# Tuning a minibinder against a newt LAP2α-domain protein

The target, from the Pleurodeles waltl lamina-associated polypeptide 2 alpha C-terminal domain-containing protein: MGRLYPLSQGEISVPQVLTLDPFISNLIGKPSSLSEEVNLTDPIDKNVEAAIKRSHAELSLSLRSEIYGVYTSQSLVKDFQSLSSALQDGEDCSDLLSRMEVQAKFLSDVAFDSLRASAIVTAGSVSARRHLHLSGWKVDLSQKNCLLRMSFGGSKVFGDELEEVLRKSFKS

The starting binder, 63 residues long: MRLFFRRKWKKNFTKEDSIEDDKEFFKEELEEEEKKGDYIAANGLKLLIKILEDLLEKLRAKK

Modelled complex:
């Protein structure tokens, strides 16, 4: 997805990755030679951080697609104005119509790509909440991963089938 | 501005065709993400596929 919506240097910056300033790492007491990933020691904090970073990366891609969508939709509106003028003057519209079709198809792709990014951002935010709420549970890693993988199409953080999963898999 | 397309468009496009094509593309992507164990992407794609299925259902019901 990043290859489909490139932004040139000197344009609006929406980076997919933000880094932690080494100065901050040193204040926390970590060696400056270590990567950012080792600055958090609590596994829950690491997992919440990873989910938020994933959501930020997807939001950055969504913003890129939406910027292209804004520009292309404004160009299409202008092309409709040019079409009106050409029709009134009896001018040939075939090149204009061809360009407008390309722009409309691109806008459809932007809409689907933005929807995909939003769905993954939603999943990332739910994952962060699942990690926080699982922090007090005495379950093994396999059981925790099972709960984290549950779909969430309903109204609850762990989805609508949590009780059934606990009954089937965790009952002793 | 040069426009980049995620897919090759059919000449005789309908809106159901576009949604069906994207749904199938995202189903393939879902399988890849599940193999990788990327459950955030997998859960997001499951939500997306459900949205597209509901959209198709509404479009077909109006006919």
């Amino acid at each position: 997805m990043g290859r489909l919506y490139p932004l040139s240097q000197g344009e609006i910056s929406v980076p997919q990755v933000l880094t932690l300033d080494p100065f901050i790492s040193n204040l926390i007491g970590k060696p400056s030679s270590l990567s950012e990933e080792v600055n958090l020691t609590d596994p829950i904090d690491k997992n919440v951080e990873a989910a938020i970073k994933r959501s930020h990366a997807e939001l950055s891609l969504s913003l890129r697609s939406e910027i292209y969508g804004v520009y292309t939709s404004q160009s299409l509106v202008k092309d409709f104005q040019s079409l009106s003028s050409a029709l009134q003057d009896g001018e040939d519209c075939s090149d204009l119509l061809s360009r407008m079709e390309v722009q409309a198809k691109f806008l459809s792709d932007v809409a689907f790509d933005s929807l995909r990014a939003s769905a993954i951002v939603t999943a990332g935010s739910v994952s962060a909440r699942r990690h926080l709420h699982l922090s007090g549970w005495k379950v093994d890693l396999s059981q925790k991963n099972c709960l984290l993988r549950m779909s969430f199409g309903g109204s609850k953080v762990f989805g609508d089938e949590l009780e059934e999963v606990l009954r089937k898999s965790f009952k002793s | 501005m040069r426009l980049f397309f995620r897919r090759k468009w059919k000449k005789n496009f309908t809106k159901e065709d576009s949604i069906e094509d994207d749904k199938e593309f995202f189903k393939e992507e879902l399988e890849e993400e599940e193999k990788k164990g990327d459950y955030i992407a997998a859960n997001g794609l499951k939500l997306l596929i459900k949205i597209l299925e509901d959209l198709l259902e509404k479009l077909r019901a109006k006919k």

The site is mostly helical. The binder's N-terminal loop lies along target F106, D109 and D113, and its first helix meets target F112 and R116. Its second helix covers a largely nonpolar stretch that includes target L115, A119, A123 and G124, with hydrogen bonds to target S127 and H131 at one end.

All structures and binding changes here come from computational prediction, not from measurement. Each round mutates the running best, which at first is the starting design.

## Round 1: R2Q+I40R

Variant R2Q+I40R, modelled against the target, shows a large loss in predicted affinity. No reliable binding pose emerges. Binder R2 only grazes target Y68 beforehand, whereas I40, in the second helix, nestles against target A51, A123, G124 and S127. A long, charged arginine probably suits those small residues poorly, though the two mutations cannot be separated.

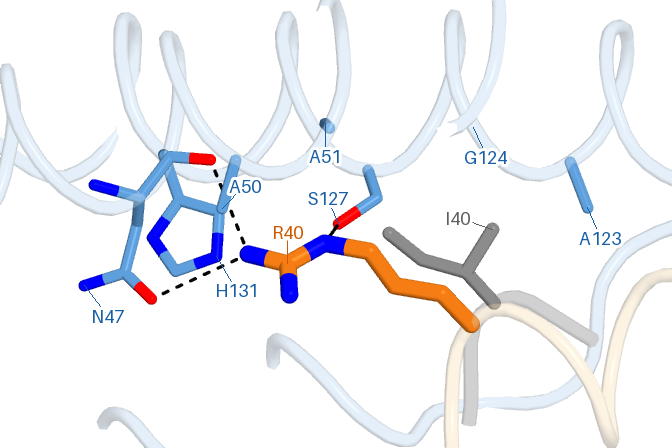
I40R, with the old side chain in gray, the new one in orange, and target residues including A51, A123, G124 and S127 in blue. Only one of the repeated predictions is pictured each time, with dashes for its possible hydrogen bonds; the discussion ignores those that don't recur across predictions.

## Round 2: R6P+I40Q

With R6P+I40Q included, the binder is expected to underperform the running best. Proline removes the loop's salt bridge to target D113, and binder R7 and W9 let go of target D109. Binder Q40 forms hydrogen bonds to target S55 and the I120 backbone but leaves A51 and S127. The new polar contacts apparently do not cover the combined losses.

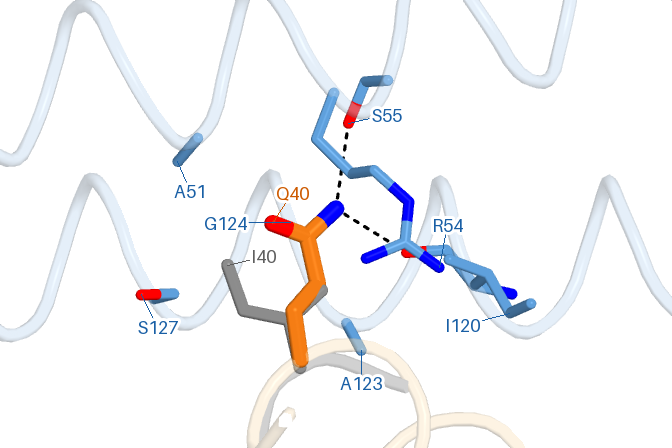
I40Q among target A51, R54, S55, I120, A123, G124 and S127.

## Round 3: L3E+D38E

The predicted grip of the L3E+D38E variant on the target loosens. Binder L3 rests against target F106, a nonpolar pairing that glutamate does not keep. Just before the second helix, the longer E38 merely brushes target R54, where D38 makes a salt bridge. Binder R7 also loses its bridge to target D109. Keeping a charge does not guarantee keeping its partner.

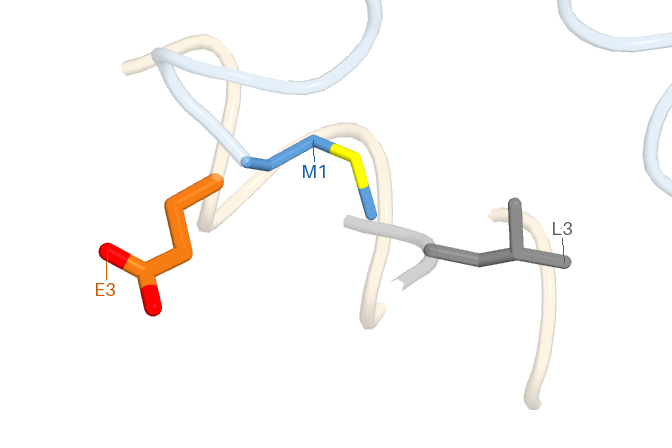
L3E with target M1, the old binder superposed on the new pose.

## Round 4: I19V+D22F

For I19V+D22F, predicted binding goes down. Both positions lie in the binder's first helix and face target F112. F22 keeps that contact, but the shorter V19 no longer reaches it. Contacts change elsewhere too: binder F26 gains target F112 and L115, while binder W9 loses target D109 and binder L47 loses target A119. The pair may disturb how the helices sit.

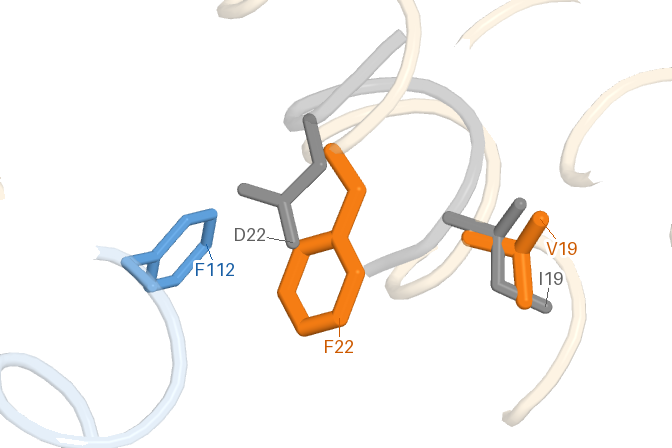
D22F and I19V beside target F112, with the old binder overlaid on the new pose.

## Round 5: A41Y

A41Y seems to diminish predicted affinity. In the binder's second helix, alanine hardly reaches target R54 and I120; tyrosine presses against both and hydrogen-bonds to target E58. Yet binder L3 loses target F106, binder W9 loses target D109, and binder R2 approaches the like-charged target R116. Extra bulk here may improve the local fit at the loop's expense.

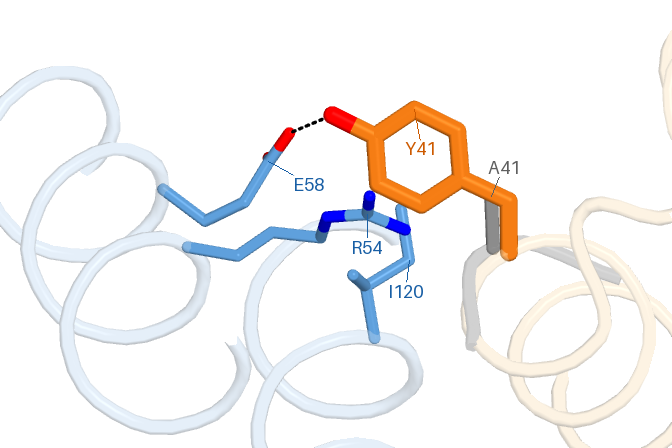
A41Y with target R54, E58 and I120.

## Round 6: M1S+F26Y

It would seem that M1S+F26Y leaves computed affinity about where it was. Serine gives up the binder's N-terminal contact with target Y68, while Y26 in the first helix leans on target R116 as phenylalanine does. Binder L3 and W9 lose target F106 and D109, respectively, at no clear cost, so those losses alone may not explain round 5. The running best is unchanged.

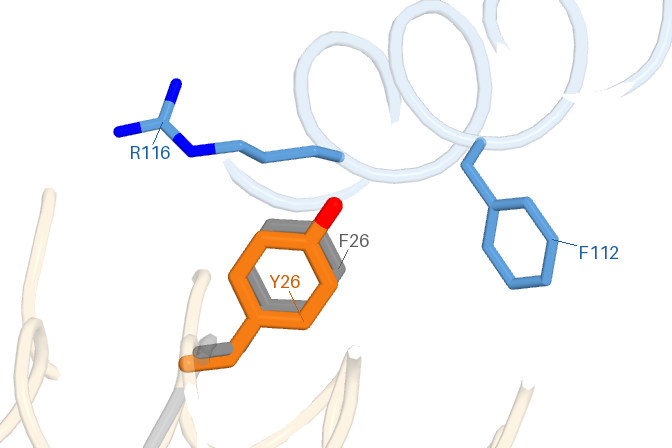
F26Y beside target F112 and R116.

## Round 7: I40L+L48F

Variant I40L+L48F, assessed against the target, gives a predicted loss in affinity. Both second-helix positions keep their partners: L40 even adds target R54, and F48 stays against target L115 and R116. Farther away, the binder's loop loses contacts, including the bridge from R6 to target D113. The local contacts do not explain the decline, but side-chain shape may matter as well as hydrophobicity.

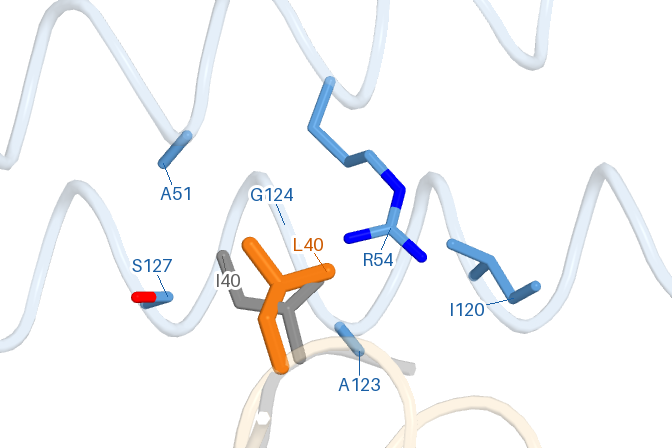
I40L with target A51, R54, I120, A123, G124 and S127.

## Round 8: R2Y+L45Q

As long as it carries R2Y+L45Q, the binder is predicted to trail the running best. Y2 trades a faint contact with target Y68 for a backbone hydrogen bond to target D113, but binder R6 loses its bridge to that aspartate and binder L3 leaves target F106. In the second helix, Q45 remains marginal, skimming target R116 and I120. Either mutation could be responsible.

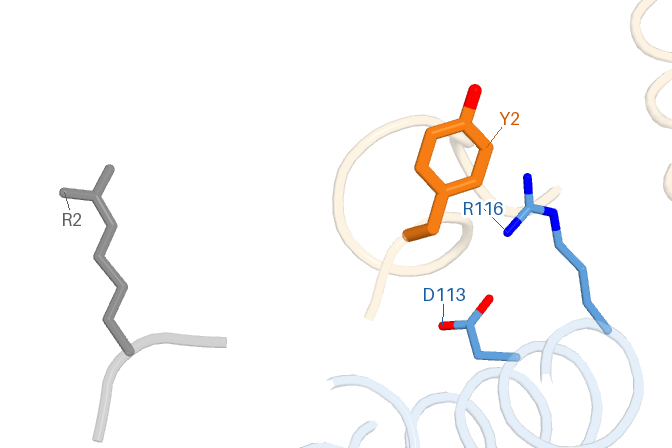
R2Y near target D113 and R116, with the old binder aligned to the new pose.

## Round 9: R6M+I40T

The modelled hold of the R6M+I40T variant on the target weakens. Uncharged methionine cannot keep the salt bridge to target D113. The smaller T40 hydrogen-bonds to target S127 but no longer covers target A51 or G124, and the binder shifts position. Threonine branches like isoleucine, yet probably offers too little nonpolar surface.

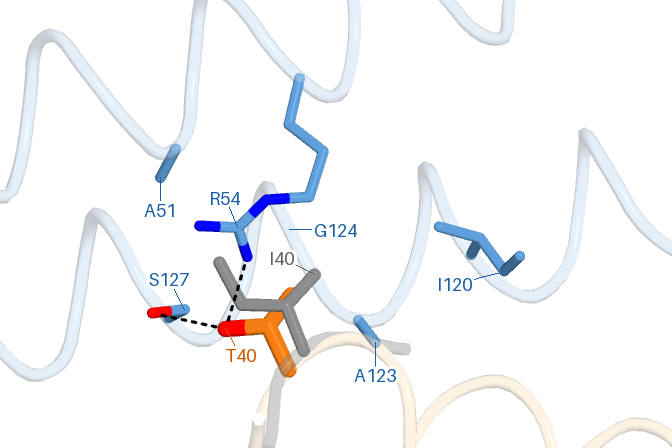
I40T among target A51, R54, I120, A123, G124 and S127.

## Round 10: G44V+I51R

With G44V+I51R, predicted binding drops sharply, and the binder cannot be placed with confidence. G44 in its second helix lies close to target A119, I120 and A123, where a valine may not have room. Binder I51 touches target L115, a hydrophobic partner ill suited to arginine. Either change could unseat the helix.

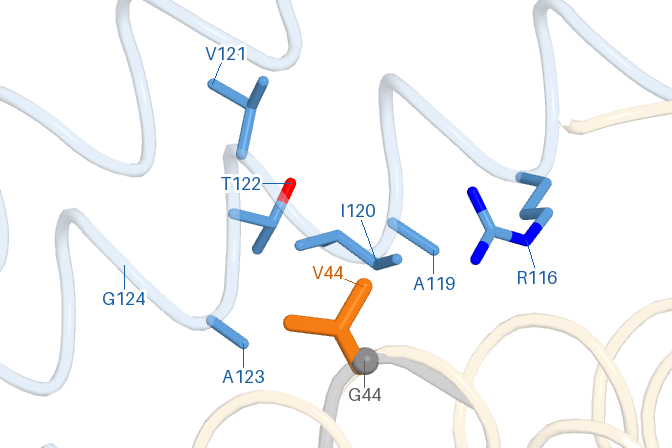
G44V near target A119, I120 and A123, with the variant superposed on the earlier design's pose.

## Round 11: I19L+G44P

I19L+G44P appears to reduce computed affinity greatly. Again there is no trustworthy pose to inspect. I19L reshapes a side chain that touches target F112, but G44P is the likelier culprit: proline lacks the backbone hydrogen used in helical hydrogen bonds and could distort the second helix just where it passes target A119 and A123.

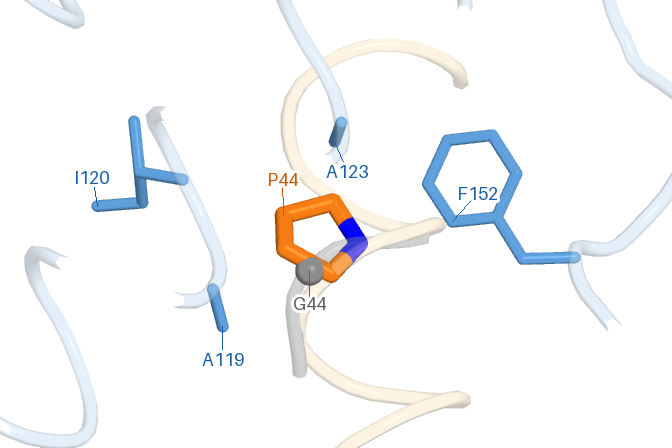
G44P with target A119, I120, A123 and F152.

## Round 12: R2L+E29D

It would seem that R2L+E29D leaves predicted affinity higher. D29, in the first helix, preserves the salt bridge to target R116 with a shorter side chain. Position 2 moves from the edge of target Y68 to light contact with target Y5, S65 and D113. Binder L3 leaves target F106 to settle against target D109 and F112, adding a backbone hydrogen bond to D113.

This rearranged loop may outweigh the loss of binder R6's salt bridge and W9's hydrogen bond, although neither mutation can be credited alone. The variant becomes the running best.

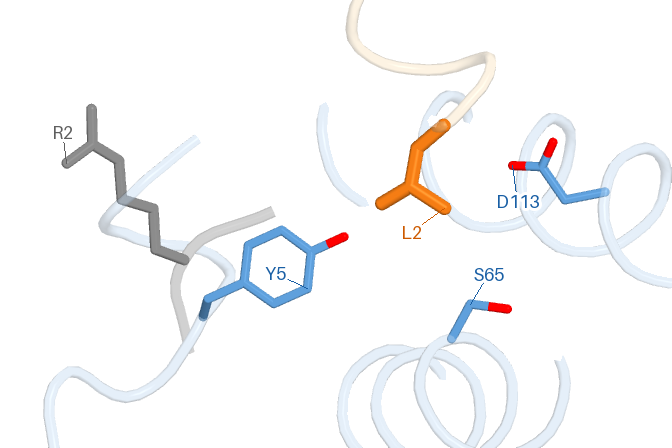
R2L with target Y5, S65 and D113, the old binder overlaid on the new pose.

## Round 13: L3N

Variant L3N, built on R2L+E29D, shows a predicted loss in affinity. Asparagine keeps the backbone hydrogen bond to target D113 and the contact with target D109, which binder F4 now also touches. It no longer packs against target F112 or D113, however. This single mutation suggests that leucine's nonpolar side chain contributes something the backbone bond cannot supply.

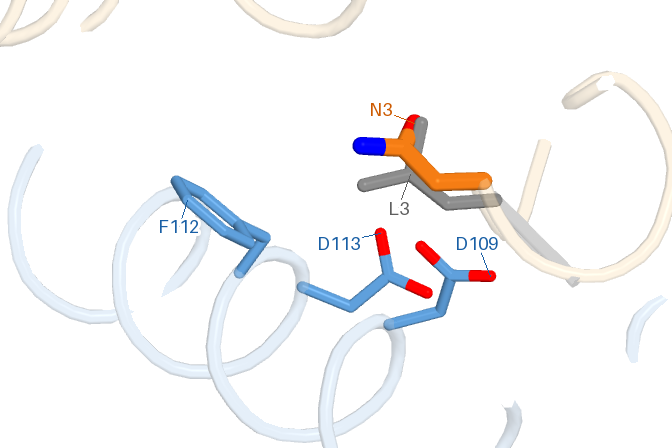
L3N beside target D109, F112 and D113.

## Round 14: I40M+L45N

With I40M+L45N in place, the binder is expected to fall far behind the running best. Flexible M40 reaches target S55 and I120 but leaves S127, and neighboring binder Y39 loses its hydrogen bond to that serine. N45, like leucine, only brushes target R116. The disturbance around binder Y39 is a plausible cause, though asparagine may also weaken the helix.

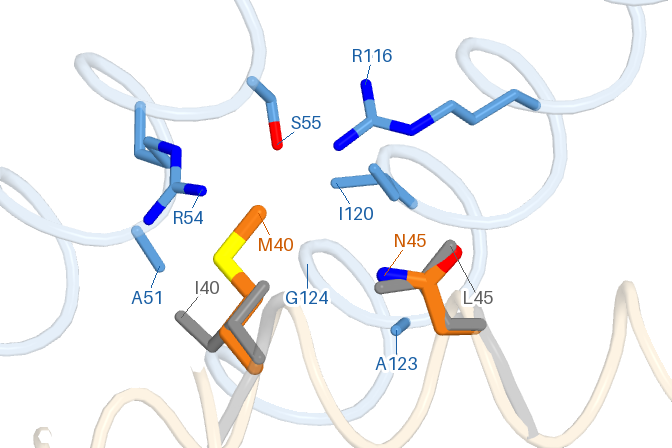
I40M and L45N with target residues including A51, R54, S55, R116 and I120.

## Round 15: S18I

The predicted grip of the S18I variant on the target tightens. Serine at this first-helix position makes no lasting contact, whereas isoleucine lies against target F112, plausibly burying more of its aromatic ring. Binder L2 also settles onto target S65, and binder D22 no longer sits close to the like-charged target D109. S18I joins R2L+E29D in the running best.

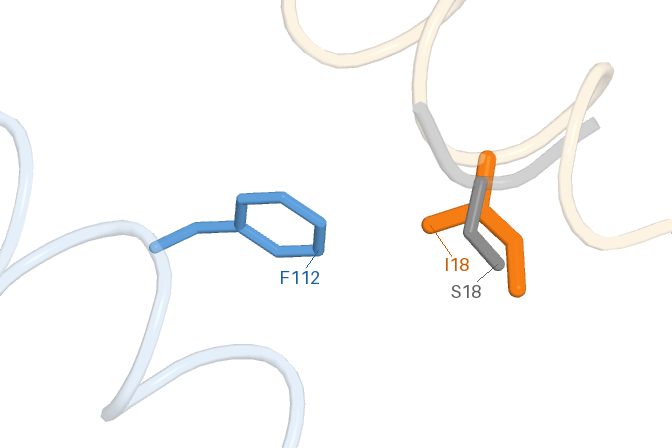
S18I beside target F112.

## Round 16: I40F

For I40F, computed binding goes down steeply. Phenylalanine keeps target A51 and S127 and reaches H131, but gives up R54, A123 and G124. Binder Y39 loses its hydrogen bonds to both target S127 and H131, and a new salt bridge from binder E33 to target R54 does not compensate. The ring is probably too bulky to share this spot with the tyrosine, so I40 stays.

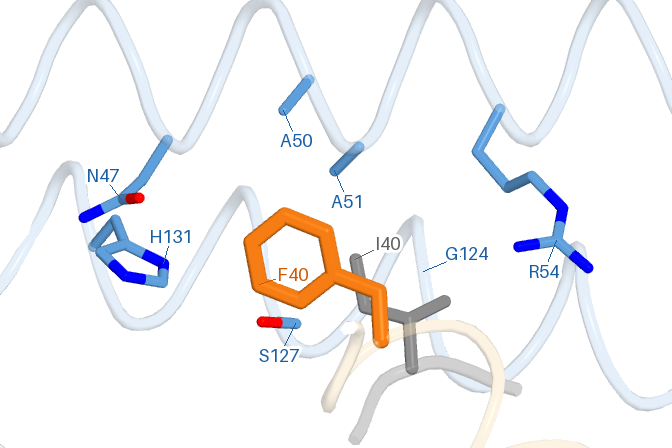
I40F among target residues including A51, R54, G124, S127 and H131.

## The final design

The best design carries R2L+S18I+E29D and is predicted to bind far better than the start, with a confidently modelled interface.

Its sequence: MLLFFRRKWKKNFTKEDIIEDDKEFFKEDLEEEEKKGDYIAANGLKLLIKILEDLLEKLRAKK

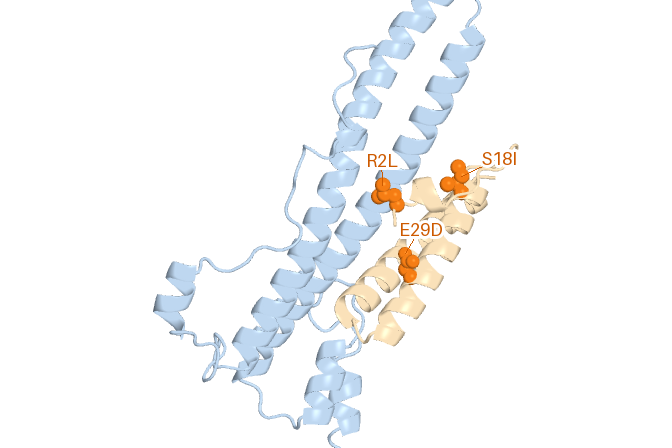
The whole final complex, with the target in pale blue, the binder in pale orange, and the side chains of R2L, S18I and E29D as orange spheres.

## What this target wants from a binder

The predictions favor a closely fitted second helix. Binder I40 covers the small target residues A51, A123 and G124, while binder Y39 hydrogen-bonds to target S127 and H131. Every variant replacing I40 fares worse, although only I40F tests the position alone. Further along, binder N43 hydrogen-bonds to the target M150 backbone, and binder L47 and L48 supply nonpolar surface for target A119, F152 and L115.

They also favor hydrophobic side chains around target F112, provided by binder L3, I18, I19 and L52. The single mutations at positions 3 and 18 give the clearest evidence. Complementary charges complete the modelled interface, with binder R7, D29 and D38 pairing with target D109, R116 and R54, respectively.

The predictions argue against polar residues at binder position 3, aromatic bulk at 40 or 41, and changes that break Y39's hydrogen bonds. Paired mutations also counsel against replacing binder G44 or putting a charge at 51. A new contact is best judged together with whatever the rest of the binder gives up to make it.